A helix-borne phenylalanine, flanked by aliphatic and charged side chains, marks the site considered here on the bacterial ribonuclease VapC. The binder is a nanobody. All the structures and binding effects described are predicted by computation, and none has been measured in a laboratory.

Target sequence: MILIDSDVLLDVALRQEPFFRESATFLLEAERSPEPACIAWHSVSNVYYVARRRDPDADARGFILSLLEWAAISPTSTESVRYAASLPMDDFEDALQVAAAEACGARHIVTRNLRDYERSPIRAIGPQEALGEAH

Starting nanobody sequence: QVQLQESGGGLVQAGGSLRLSCAASGFSPRLNVMGWYRQAPGKEREFVAAITFRGRTKYADSVKGRFTISRDNAKNTVYLQMNSLKPEDTAVYYCAADFLLRPDDMAYWGQGTQVTVSS

Numbering runs sequentially along each chain, without an antibody scheme. The target's phenylalanine is Phe63, and in the starting model it meets Asn32 from the nanobody's CDR1 loop and Phe99 from CDR3. CDR2 lies along the target from Asp57 to Glu69, while binder Asp98 and Asp105 pair with target Arg15. Each design is made from, and compared with, the best so far, called the parent sequence.

F53L, in CDR2, scores below the parent sequence. Binder Phe53 lies across Leu65, Ser66 and Glu69 on a target helix, whereas leucine reaches only Ser66. The smaller side chain probably covers this surface less well, and a new hydrogen bond from binder Ser28 to target Glu31 does not make up the difference.

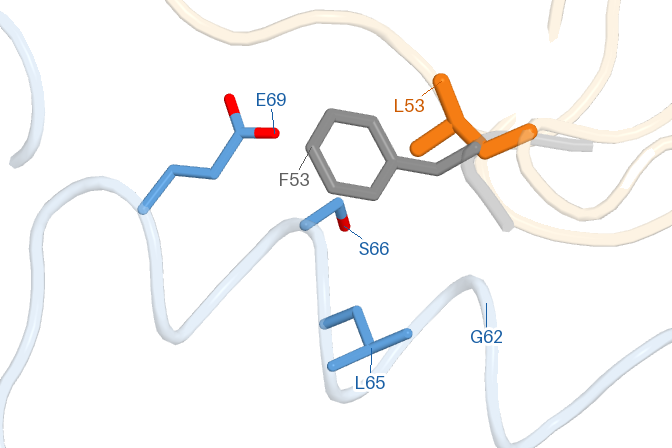
F53L is shown with the old side chain in gray, the new one in orange, and target Gly62, Leu65, Ser66 and Glu69 in blue. Only one of the repeated predictions is pictured each time, with dashes for its possible hydrogen bonds; the discussion ignores those that don't recur across predictions.

L100W, in CDR3, is predicted to be neutral. Binder Leu100 touches target Ala13 and Ala58. Tryptophan keeps both, extends to Ala51, Asp59, Ala60 and Phe63, and hydrogen-bonds to the Ala13 backbone. Binder Arg102 loses its own bond to that backbone, so the gain may be partly an exchange. The position appears to have room for a large ring without rewarding it, and leucine stays.

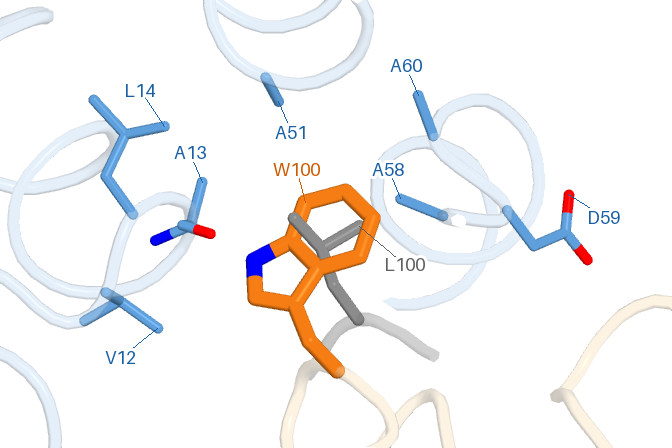
L100W is shown among target residues including Ala13, Ala51, Ala58 and Ala60.

P29S+R30S, in CDR1, is predicted to bind better and becomes the parent sequence. Previously, binder Pro29 rests against target Leu28, and Arg30 bonds to target Glu31 through its backbone. Now both serines bond to Glu31 through backbone and side chain, joined by binder Ser28. Ser29 also touches target Glu69, and Ser30 bonds to target Ser66 and Trp70. Small hydroxyl groups seem well suited to surrounding a carboxylate, although this design cannot divide the credit between the edits.

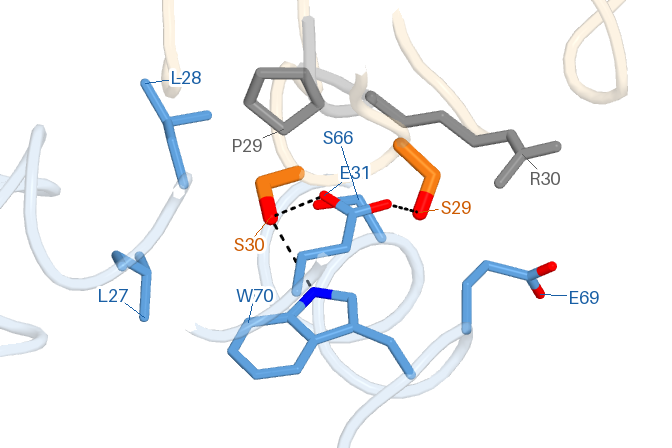
P29S+R30S is shown near target Leu28, Glu31, Ser66, Glu69 and Trp70, with the old binder laid onto the new pose.

R56A, in CDR2, is superior by the score and is carried forward. Binder Arg56 leans on target Asp59, while alanine has no lasting contact. Binder Asn32 and Thr52 lose their hydrogen bonds to Asp59, but Asn32 reaches target Ser66 and binder Arg54 gains a salt bridge with target Glu69. Removing the long side chain may let its neighbours settle differently, though the contacts give no clear reason for the benefit.

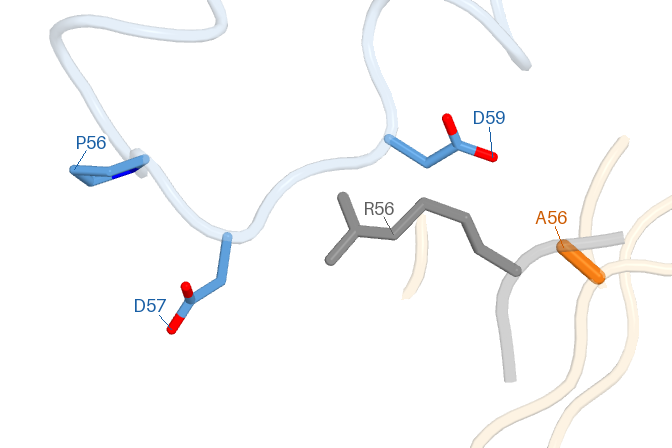
R56A is shown beside target Pro56, Asp57 and Asp59.

S30R+M106F, spanning CDR1 and CDR3, scores far below the parent sequence. Arginine at binder position 30 trades hydrogen bonds with target Glu31 for contact with Glu69, and binder Ser28 and Ser29 also lose bonds to Glu31. Binder Met106 has a backbone hydrogen bond to target Arg15, which phenylalanine only grazes. Polar contacts suffer in both loops, so either edit could be responsible.

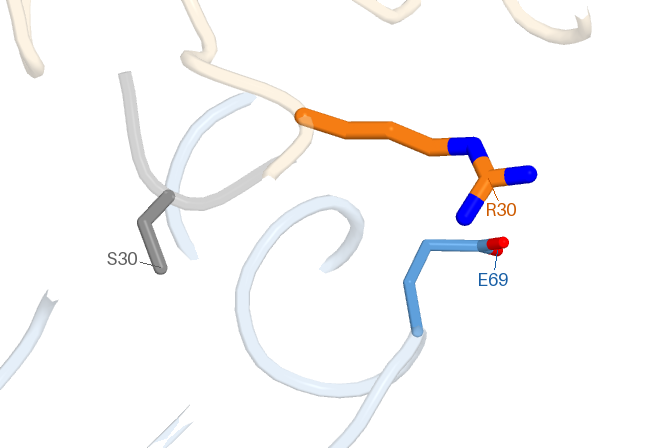
S30R is shown with target Glu69, the old binder superposed on the new pose.

F27L, in CDR1, is predicted to be deleterious. Binder Phe27 only brushes target Leu28 and Glu31, and leucine makes similarly faint contact with Arg32. These direct contacts explain little. The cost may lie in shifts elsewhere, which include loss of the salt bridge between binder Arg54 and target Glu69.

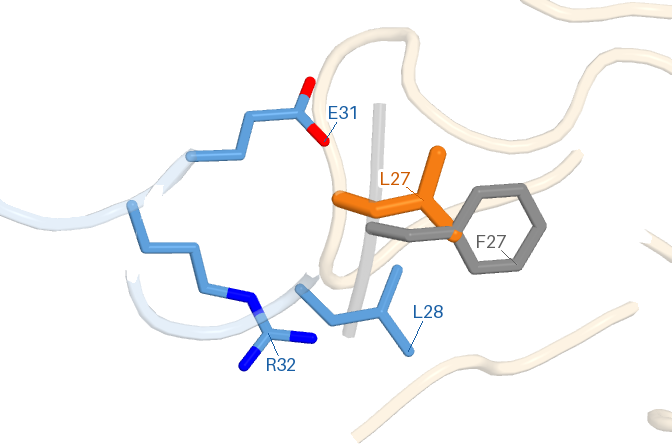
F27L is shown near target Leu28, Glu31 and Arg32.

L100K is predicted to bind much worse. In this parent sequence, binder Leu100 sits against target Ala13, Ala58 and Phe63. Lysine leaves them for a salt bridge with target Asp55. Since tryptophan is tolerated here, the likely requirement is nonpolar cover for the patch, which an ion pair beside it does not replace.

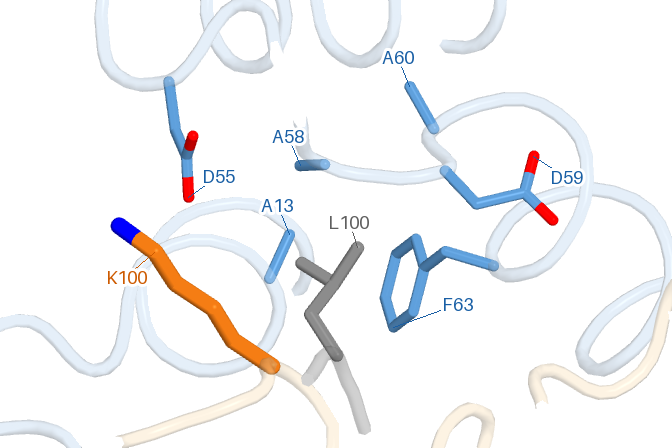
L100K is shown with target residues including Ala13, Asp55, Ala58 and Phe63.

F27D is inferior by the score. In place of the light contacts of binder Phe27, aspartate forms a salt bridge with target Arg32, but it also comes close to the negative charge of target Glu29. Repulsion may offset the attraction, and binder Ser28 loses its backbone bond to target Glu31 as well. A new charge has to be judged against all its neighbours.

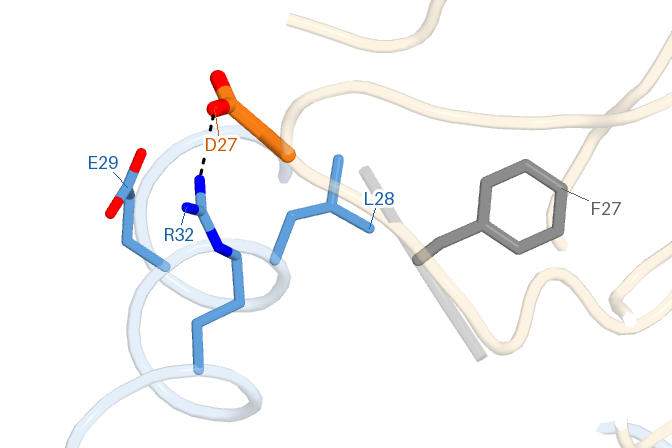
F27D is shown near target Leu28, Glu29 and Arg32, with the old binder overlaid on the new pose.

F27Y+L31I, both in CDR1, scores below the parent sequence. Tyrosine settles against target Leu28 more fully than phenylalanine does, and isoleucine keeps the contact that binder Leu31 has with the same residue. Elsewhere, among other shifts, binder Phe99 loses touch with target Leu27. The local contacts do not account for the decline, and neither edit can be blamed alone.

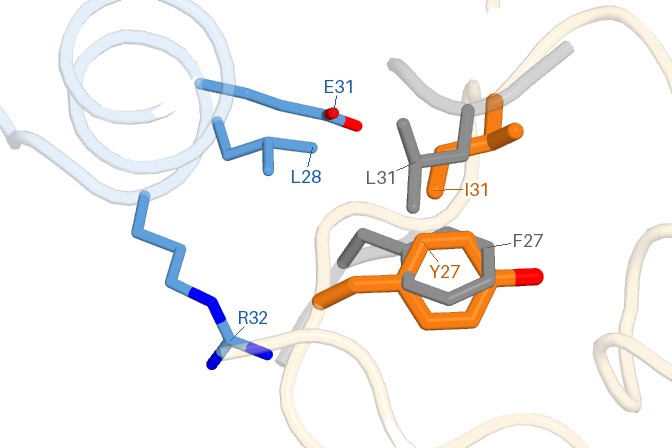
F27Y+L31I is shown beside target Leu28, Glu31 and Arg32.

F99M, in CDR3, is predicted to be strongly deleterious. The ring of binder Phe99 fits among target Val12, Phe20, Ala24, Leu27 and Phe63, of which methionine retains only Val12 and Phe63. Binder Ser28 and Ser30 also lose backbone bonds to target Glu31. Hydrophobicity alone seems insufficient: a flexible chain probably cannot fill this pocket as a broad, rigid ring does.

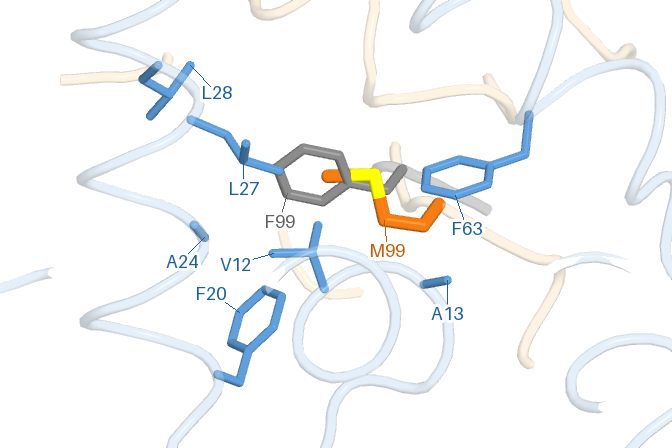
F99M is shown among target residues including Val12, Phe20, Ala24, Leu27 and Phe63.

P103S, in CDR3, scores above the parent sequence and is kept. Neither proline nor serine makes a persistent contact with the target, so the effect is presumably indirect, perhaps through a less constrained loop backbone. Binder Asn32 and Thr52 recover their hydrogen bonds to target Asp59, and binder Phe53 regains target Leu65. Other contacts lapse, including the bridge from binder Arg54 to target Glu69.

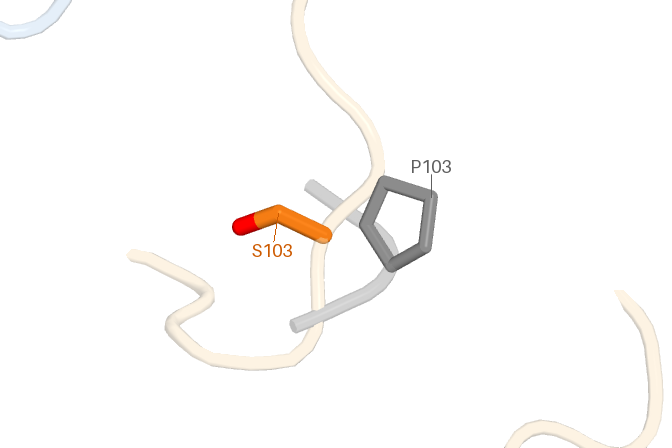
P103S is shown with no target residue near enough to be drawn.

F53M is far inferior to the new parent sequence by the score. Binder Phe53 spans target Leu65, Ser66 and Glu69, but methionine finds no stable hold, and the bonds from binder Asn32 and Thr52 to target Asp59 disappear. As with leucine, a nonpolar side chain without a ring seems a poor match for this helix face.

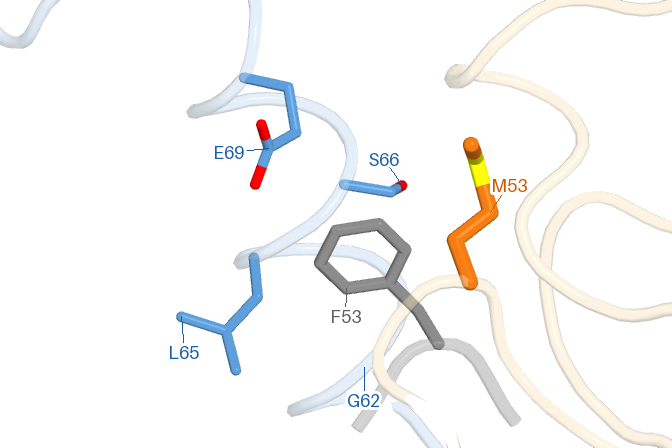
F53M is shown against target Gly62, Leu65, Ser66 and Glu69.

A107V, in CDR3, is predicted to bind worse. Alanine and valine both touch target Arg15 and Phe20, and no other contact changes, which leaves the result unexplained. The branched side chain may crowd a close fit or strain the loop.

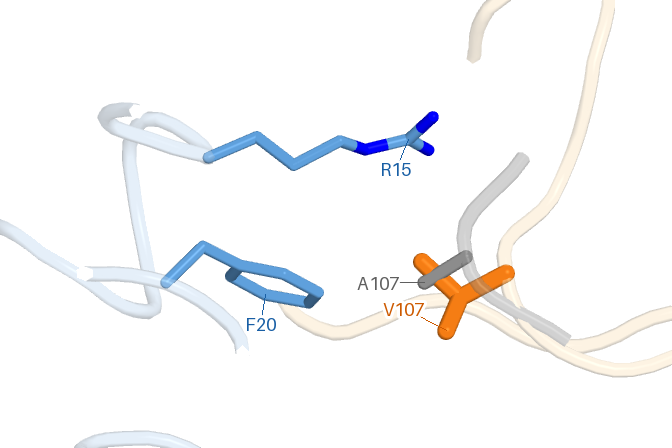
A107V is shown next to target Arg15 and Phe20.

F53Y+L101M, in CDR2 and CDR3, scores far below the parent sequence. Tyrosine keeps the contacts of binder Phe53, adds target Gly62 and hydrogen-bonds to Glu69. Methionine, like binder Leu101, lies against target Leu14 and Asp55. Nothing in these contacts explains so large a drop. Stripping water from the hydroxyl or ordering the flexible methionine could be costly, but the edits are not separated.

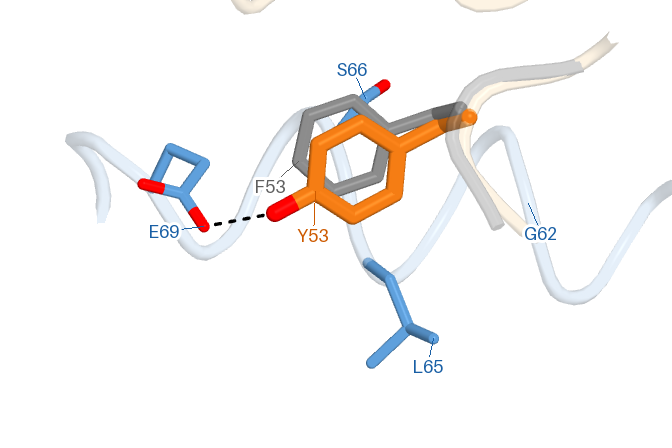
F53Y is shown alongside target Gly62, Leu65, Ser66 and Glu69.

Y108T, at the end of CDR3, is predicted to be highly deleterious. Binder Tyr108 merely skims target Phe20, Ala24 and Leu28, and threonine keeps no regular contact. The adjacent binder Ala107, however, comes away from target Arg15 and Phe20. The tyrosine may therefore matter chiefly as a support for the loop.

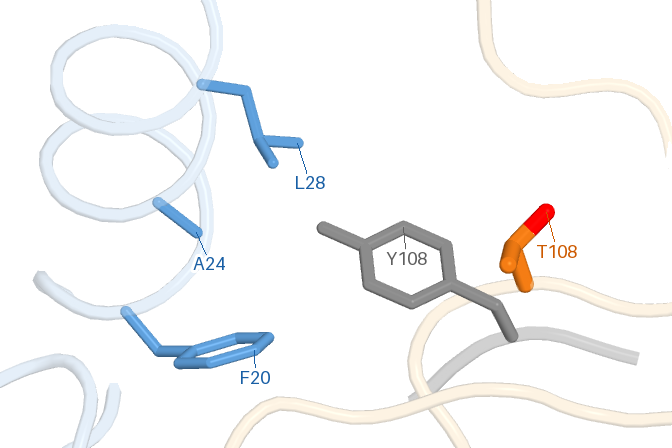
Y108T is shown near target Phe20, Ala24 and Leu28.

F53R is predicted to bind far worse. Arginine forms a salt bridge with target Glu69 but gives up the ring's contact with Leu65 and Ser66. Binder Asn32 and Arg54 also lose contacts with target Asp59. Here too, a complementary charge appears to be a poor substitute for nonpolar surface.

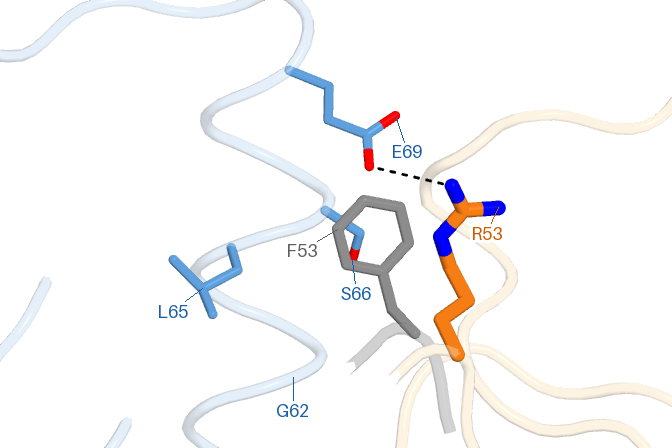
F53R is shown with target Gly62, Leu65, Ser66 and Glu69.

S29P scores far below the parent sequence. Binder Ser29 bonds to target Glu31 through both backbone and side chain and touches Glu69, while proline makes only glancing contact with Glu31 and Ser66. Binder Ser30 also loses its bond to target Trp70. Proline has neither an amide hydrogen nor a hydroxyl to donate, which probably explains the loss. This single edit shows that Ser29 matters to the prediction in its own right.

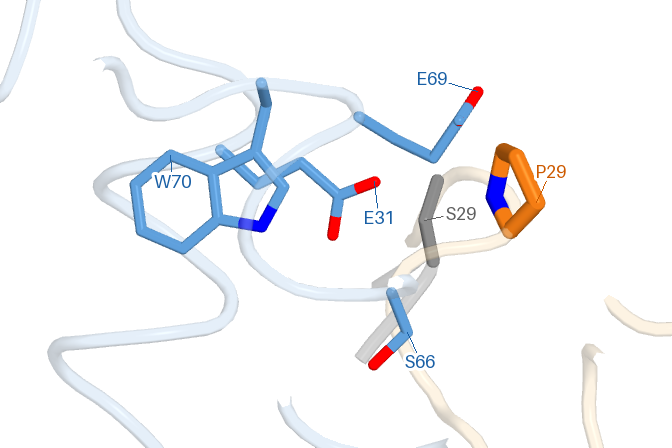
S29P is shown among target Glu31, Ser66, Glu69 and Trp70.

The best design overall carries P29S+R30S+R56A+P103S. It scores far above the starting sequence, and its interface is predicted with confidence.

Final nanobody sequence: QVQLQESGGGLVQAGGSLRLSCAASGFSSSLNVMGWYRQAPGKEREFVAAITFRGATKYADSVKGRFTISRDNAKNTVYLQMNSLKPEDTAVYYCAADFLLRSDDMAYWGQGTQVTVSS

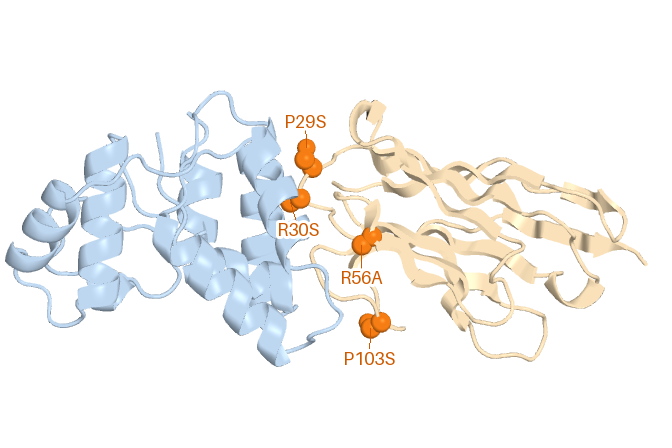
The whole final complex is shown with the target in pale blue, the binder in pale orange and the side chains that differ from the start as orange spheres.

Against this target, the predictions favor phenylalanine at binder position 99, in the pocket that includes target Phe20 and Phe63, and again at position 53, across target Leu65, Ser66 and Glu69. Binder position 100 calls for a nonpolar side chain, with leucine and tryptophan about equal. In CDR1 they favor small hydrogen-bond donors around target Glu31, most clearly serine at position 29. Salt bridges from binder Asp98 to target Arg15 and from binder Arg54 to target Asp59 also belong to the modelled interface, though no edit tests them.

At the binder's margins, the predictions prefer to keep Phe27 and Tyr108 despite their light contacts, along with the small Ala56, Ala107 and Ser103. They disfavor proline at position 29, aliphatic replacements for the phenylalanines, and charged side chains that gain a salt bridge at the expense of nonpolar contact.